# Binding a loop on a fungal lectin domain

How do you hold a protein surface that mixes greasy side chains, charges and exposed backbone? A binder has to cover the hydrophobic parts without leaving the polar groups short of partners. That is our problem with the ricin B lectin domain-containing protein from Rhizoctonia solani.

Here is the target: MSTPSSGPYRISQPNDNLLTMQDNLVGSPISILTPTGNPEEQDWHLQNEGGSITLKNLKHNLYAGVEENNEPGAPVVGVAAPFKWKLKAAEPSKFLLYVDGADEPLYLDYSLLKAFPPRTALSPQPGTPWTLQRVE

And here is our starting minibinder, 77 residues long: MTEEQYKALARRVAQYADILIEKTGDPAEVDMKDNFYLTTRIDVEVEDDEIFITLEDEDGEEVFKYRYKDGELVQTN

Structure prediction before any mutation:
Amino acid sequence: MSTPSSGPYRISQPNDNLLTMQDNLVGSPISILTPTGNPEEQDWHLQNEGGSITLKNLKHNLYAGVEENNEPGAPVVGVAAPFKWKLKAAEPSKFLLYVDGADEPLYLDYSLLKAFPPRTALSPQPGTPWTLQRVE
Amino acid sequence: MTEEQYKALARRVAQYADILIEKTGDPAEVDMKDNFYLTTRIDVEVEDDEIFITLEDEDGEEVFKYRYKDGELVQTN
Repeated sequence: MSTPSSGPYRISQPNDNLLTMQDNLVGSPISILTPTGNPEEQDWHLQNEGGSITLKNLKHNLYAGVEENNEPGAPVVGVAAPFKWKLKAAEPSKFLLYVDGADEPLYLDYSLLKAFPPRTALSPQPGTPWTLQRVE
Repeated sequence: MTEEQYKALARRVAQYADILIEKTGDPAEVDMKDNFYLTTRIDVEVEDDEIFITLEDEDGEEVFKYRYKDGELVQTN
């Protein structure tokens, strides 16, 4: 019931900060940017898998995921294979996105690296829920 | 880049610095030196509850400086 239907979405933090894939290289960090004006790099196909979702960037056709073990601070990057995220509803259209770590759930959040543009990483703290806004 | 574009970038940098301060609880952990967005150099320094941002073009010929506090961004040069 809380899982959104399959389709294209923008995935955002407050102040119009969008989940963004800026290149097509496996392992490149997924960033958080205001609208760039570049078609589809900030649009994601969400595929509902029944108890999880996958997120595939519409421009680059890579998934948002983690290359190695799900650990605190692991960078979230473009990966070639589908990568499953779990959802926890916080409010209408607002969700925490998480994976199972070894000892605890780990959430999609801002990385704490002092780098611009901001990057994403797994965090043991839930952070601010993401707004999943259907495109079209 | 235009002056309006520099100001927009500075606002984004300032808002991100606020997020880092909130998450780390330590303003000293937030400074960024020699960071870049496209060809614009970005320097950030935090003092008390004010965020200071310097943006330079690739050649260092245009330099824009800002102060950010409580959602207000003010150019200082």

The binder's first helix lies along the target's D109 to P118 stretch, and a loop and two strands complete the interface. Every structure, and every verdict on binding, comes from computation rather than measurement. Each mutant is made from, and compared with, the best design so far, which I call the parent sequence.

## 1. Positions 12, 24 and 42

We begin with R to Q at position 12, T to N at 24 and I to V at 42. This mutant shows poorer predicted binding. In the parent sequence, R12 hydrogen-bonds to target T34, R12 and I42 lie against target F116, and T24 grazes target L112. The mutant cannot be placed reliably, so we cannot tell which contact suffers.

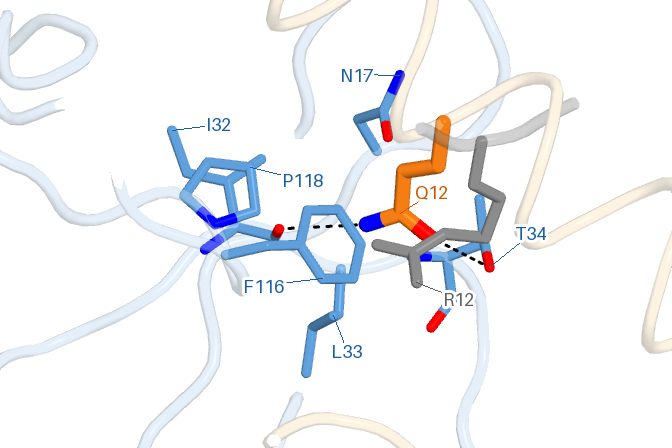
R to Q at position 12 near target T34 and F116, with the old side chain gray, the new one orange and target residues blue. Throughout, dashed lines are the polar contacts of just the one model drawn; the text follows the consensus of the predictions, so the two can differ.

## 2. Positions 16 and 28

Once we change Y to G at position 16 and A to W at 28, the binder is predicted to grip far more loosely. Binder Y16 touches target Y110, F116 and P118 and hydrogen-bonds to the target's backbone, whereas A28 only brushes target K114. No dependable complex emerges. Losing the ring, and putting flexible glycine in a helix, is the likelier cause.

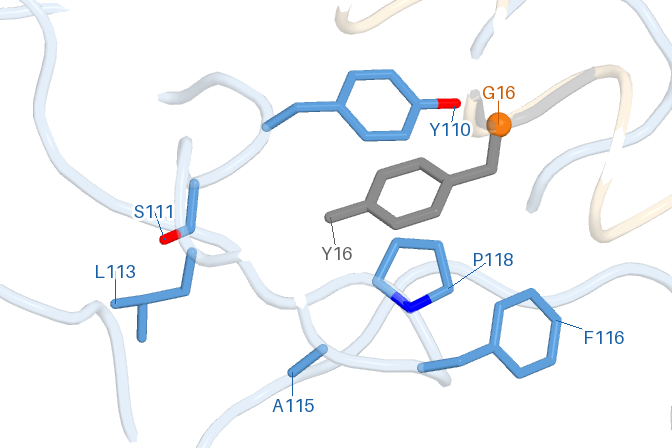
Y to G at position 16, laid onto the earlier pose, with target Y110, F116 and P118.

## 3. Positions 13 and 29

V to Y at position 13 with E to Y at 29: a far worse binder, by prediction. Binder V13 rests against target F116, and binder E29 forms a salt bridge with target K114. The new arrangement is uncertain, but one tyrosine may crowd the target's ring, while the other removes a complementary charge.

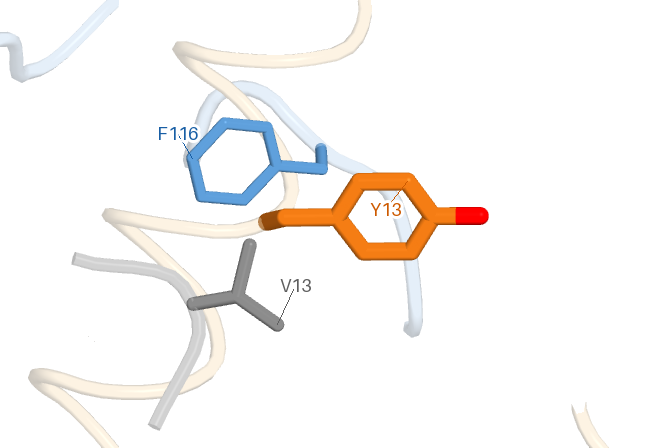
V to Y at position 13, overlaid on the earlier pose beside target F116.

## 4. Positions 29 and 31

The mutant with E to F at position 29 and D to F at 31 shows much poorer computed binding. Both acids sit near target K114, although D31 hardly reaches it. We get no trustworthy geometry, but phenyl rings plausibly suit that lysine less well than carboxylates do.

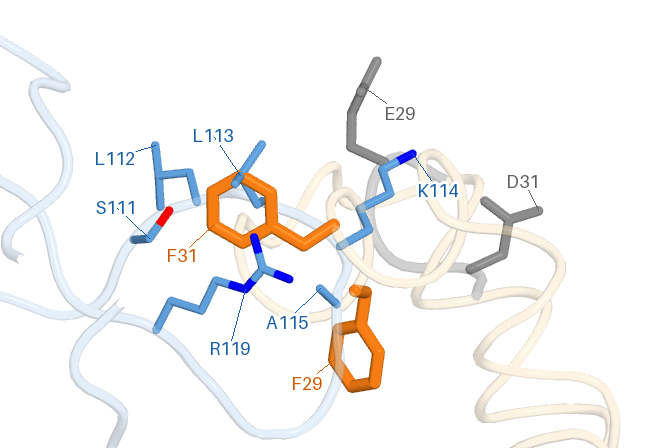
E to F at position 29 and D to F at 31, on the earlier pose near target L112, K114 and A115.

## 5. Positions 19 and 20

With I to V at position 19 and L to K at 20, the modelled grip is looser. Binder I19 and L20 make hydrophobic contact with target Y110 and L112, respectively. The mutant's placement is unresolved; valine may cover less surface, and lysine may bring an unwelcome charge.

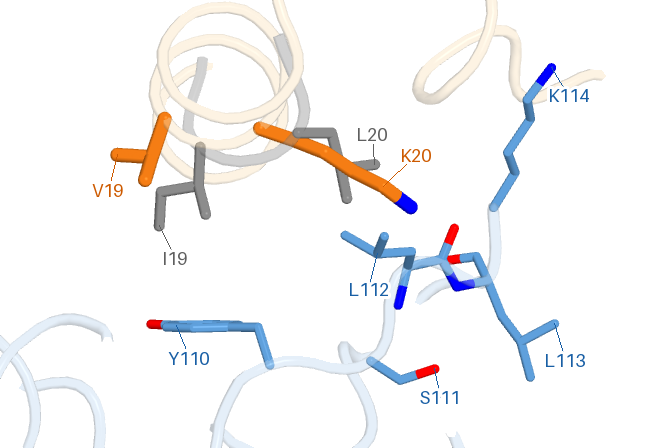
I to V at position 19 and L to K at 20, on the earlier pose with target Y110, L112 and K114.

## 6. Positions 29 and 31 again

E to L at position 29 with D to N at 31: a much worse predicted binder. Again, no reliable structure results. Two quite different neutral pairs have now fared badly here, which suggests that negative charge near target K114 matters, though neither mutant separates the two positions.

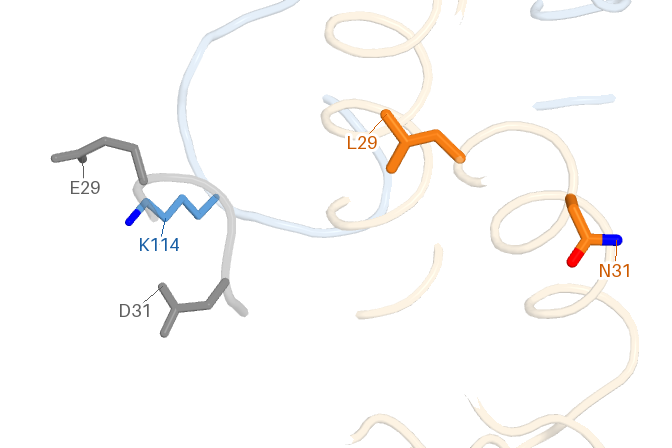
E to L at position 29 and D to N at 31, on the earlier pose beside target K114.

## 7. Positions 31 and 40

The mutant with D to E at position 31 and T to V at 40 shows better predicted binding. Binder E31 keeps the charge and still only skims target K114, and position 40 has no lasting contact before or after. Elsewhere, binder L20 gains contact with K114. The benefit may be indirect, and neither substitution can claim it alone. Both enter the parent sequence.

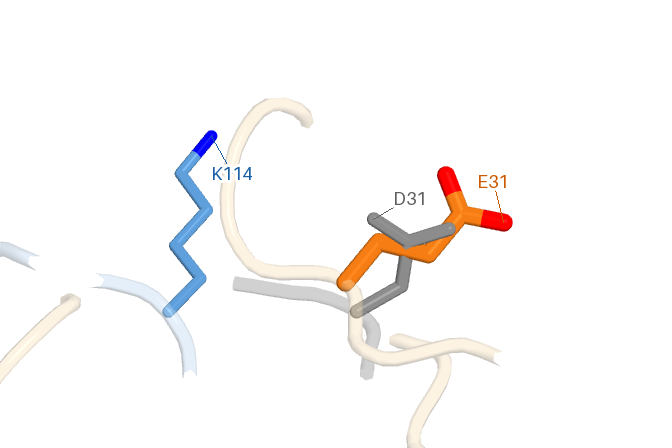
D to E at position 31, beside target K114.

## 8. Positions 23 and 32

After K to F at position 23 and M to V at 32, the binder is expected to hold far more loosely than the new parent sequence. Binder K23 pairs with target D109 while lying against target Y110 and L112, and binder M32 covers target K114 and A115. The new contacts are unknown, but phenylalanine cannot make that salt bridge, and valine lacks methionine's reach.

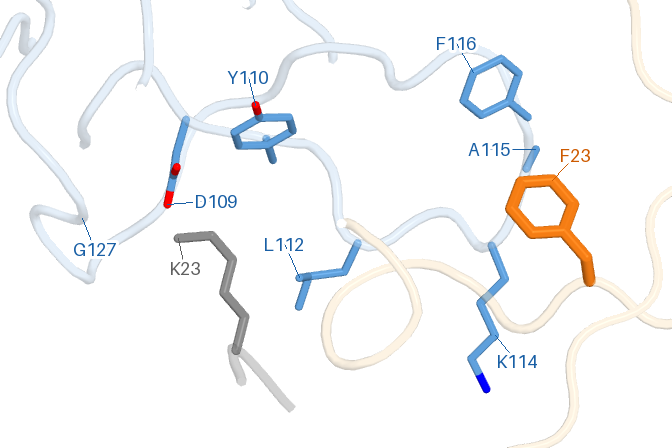
K to F at position 23, on the earlier pose with target D109, Y110 and L112.

## 9. Positions 31, 32 and 35

E to K at position 31, M to L at 32 and N to H at 35: computed to be a far worse binder. Binder N35 nestles against target A115 and F116 and hydrogen-bonds to the F116 backbone. With no credible complex to inspect, we can suspect loss of that bond, a poorer fit at 32, or repulsion between binder K31 and target K114.

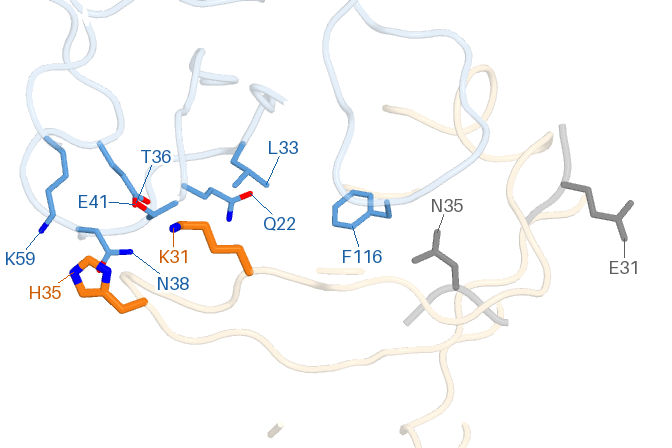
N to H at position 35 and E to K at 31, on the earlier pose, with target residues including L33 and F116.

## 10. Positions 2, 5 and 36

The mutant with T to S at position 2, Q to E at 5 and F to R at 36 shows much poorer predicted binding. Binder T2 and Q5 make no steady contact, F36 just grazes target F116, and the mutant has no convincing placement. The contacts do not explain this; perhaps the ring at 36 supports the binder's own fold.

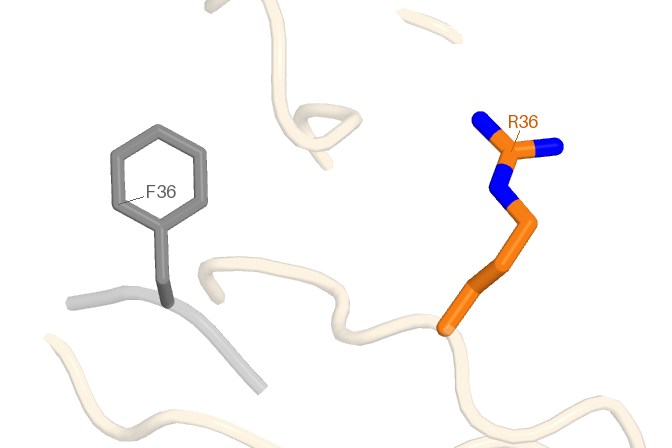
F to R at position 36, on the earlier pose, with no target residue close enough to draw.

## 11. Positions 12, 30 and 35

Once we change R to T at position 12, V to D at 30 and N to W at 35, the predicted grip loosens. Binder T12 hydrogen-bonds to target N17 instead of T34, and position 30 loses its faint touch on target K114. Binder W35 still covers target A115 and F116, but without the backbone bond, and binder E29 loses its salt bridge. New contacts, including binder R11 against target N15, apparently cannot compensate.

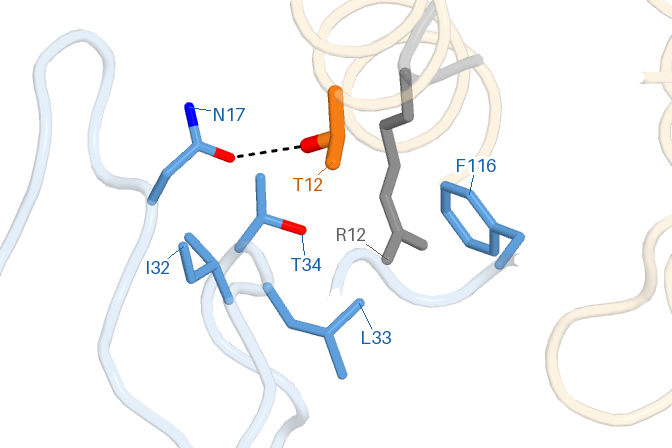
R to T at position 12, with target N17, T34 and F116.

## 12. Positions 35 and 42

N to W at position 35 with I to L at 42: a far worse binder, as modelled. The tryptophan spreads across target K114, A115 and F116 but again gives up the backbone bond, and binder L42 scarcely reaches F116. Binder E29 loses its salt bridge, and binder M32 leaves target A115. The bulky ring may be displacing its neighbors.

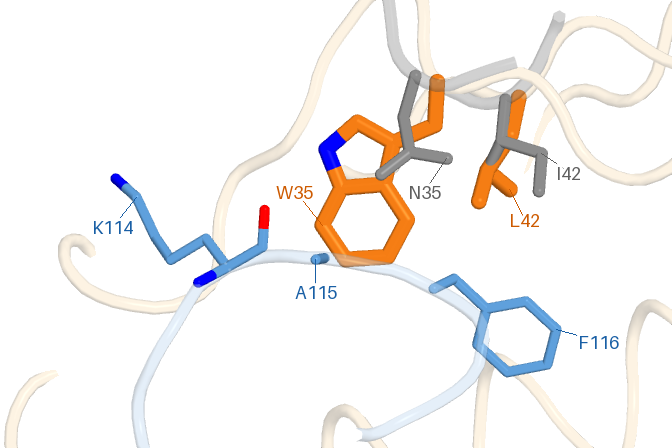
N to W at position 35 and I to L at 42, with target K114, A115 and F116.

## 13. Positions 13 and 35

The mutant with V to T at position 13 and N to L at 35 shows poorer computed binding. Threonine, valine's size but more polar, only brushes target F116. Leucine's side chain cannot hydrogen-bond, and it loses F116 altogether. The salt bridge from binder E29 also goes, so the cost may be shared.

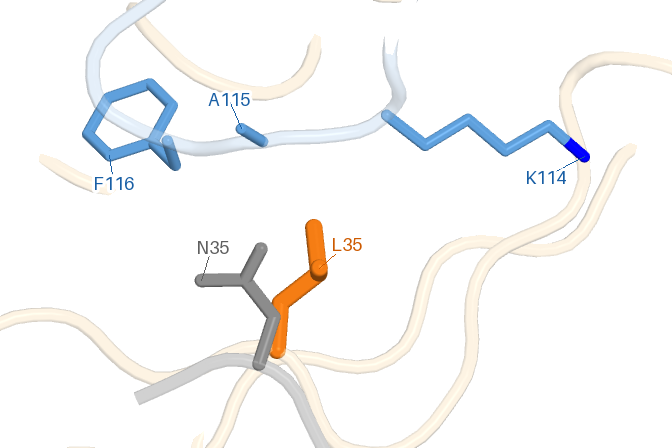
N to L at position 35, with target K114, A115 and F116.

## 14. Positions 16, 19 and 35

With Y to W at position 16, I to V at 19 and N to Q at 35, the binder is predicted to hold more loosely. Binder W16 keeps target F116 and P118, but loses Y110 and the tyrosine's bonds to the backbone of target S111 and L113. Binder V19 still meets target Y110, while Q35 merely skims the target loop, without a hydrogen bond. Those missing backbone bonds are a plausible cause.

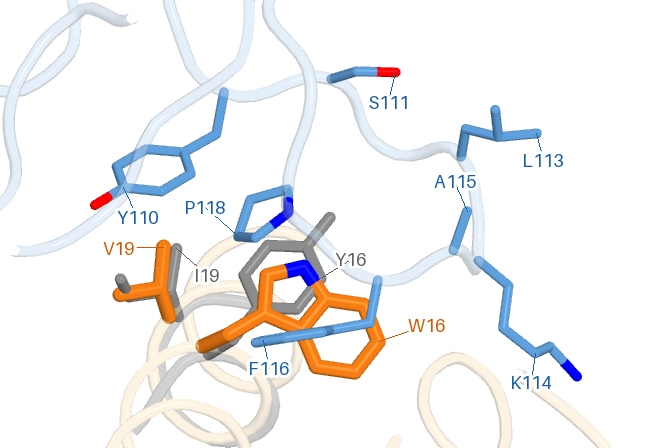
Y to W at position 16 and I to V at 19, with target Y110, L113, F116 and P118.

## 15. Positions 12 and 35

R to Q at position 12 with N to Q at 35: a better predicted binder. Binder Q12 hydrogen-bonds to both the side chain and the backbone of target T34, and Q35 preserves the bond to target F116's backbone. The fuller hold on T34 may outweigh binder Y16 losing its bond to target S111. Notice that each substitution appeared earlier in a losing mutant, so context matters. Both join the parent sequence.

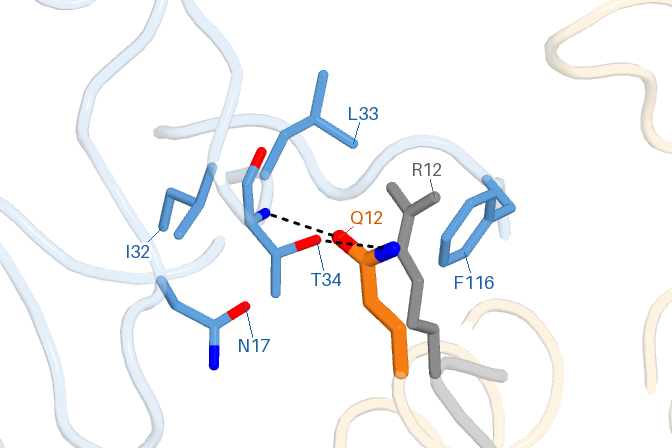
R to Q at position 12, with target L33, T34 and F116.

## 16. Positions 18, 49 and 69

The mutant with D to E at position 18, D to N at 49 and K to V at 69 shows essentially unchanged predicted binding. None of these positions steadily touches the target, before or after. Binder Y16 regains its bond to target S111 without evident benefit, and we keep the parent sequence.

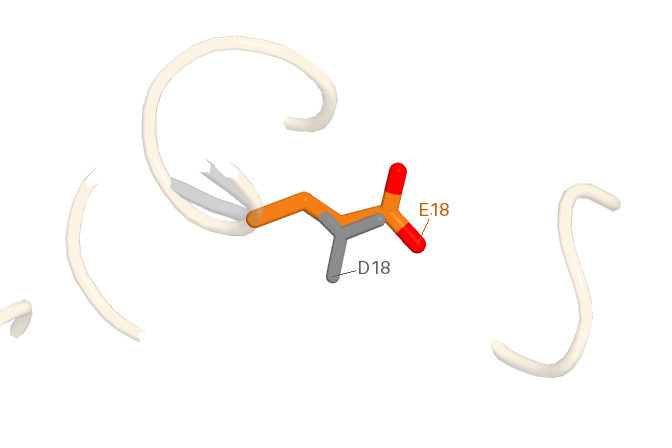
D to E at position 18, with no target residue close enough to draw.

## 17. Positions 15, 36 and 39

Once we change Q to E at position 15, F to Y at 36 and T to G at 39, the binder is expected to grip more tightly. Binder E15 touches target N15 less than the glutamine does, Y36 stays at the fringe of target F116 and P117, and G39 makes no lasting contact. The contacts leave this gain unexplained, but all three substitutions are kept.

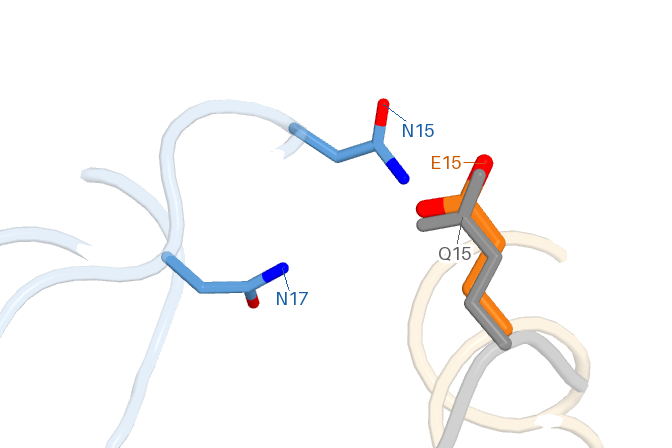
Q to E at position 15, with target N15 and N17.

## What this target wants

Mutant 17 is the best overall, predicted to bind far better than the start. It combines its own substitutions with those of mutants 7 and 15.

Its sequence is: MTEEQYKALARQVAEYADILIEKTGDPAEVEMKDQYYLGVRIDVEVEDDEIFITLEDEDGEEVFKYRYKDGELVQTN

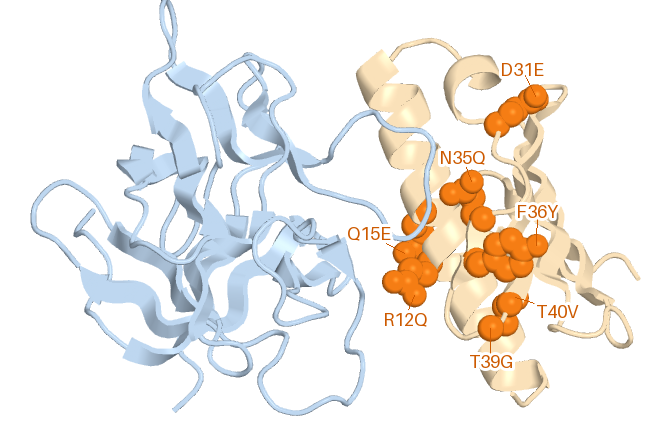
The whole final complex, target pale blue and binder pale orange, with side chains that differ from the start as orange spheres.

The predictions favor a snug enclosure for target F116, built from binder L9, V13, Y16, Y37 and I42. Around it, they favor well-placed hydrogen bonds: glutamine at 12 for target T34, and tyrosine at 16 and an amide at 35 for the target loop's backbone.

They also favor hydrophobic I19 and L20 against target Y110 and L112, lysine at 23 for target D109, and methionine at 32 over target K114 and A115. Acids at 29 and 31 appear worth keeping, although neither is among the final design's main contacts.

What they disfavor, always in combined substitutions, is crowding or uncovering target F116, removing negative charge near target K114, putting arginine in place of the ring at 36, and trading a backbone hydrogen bond for hydrophobic bulk.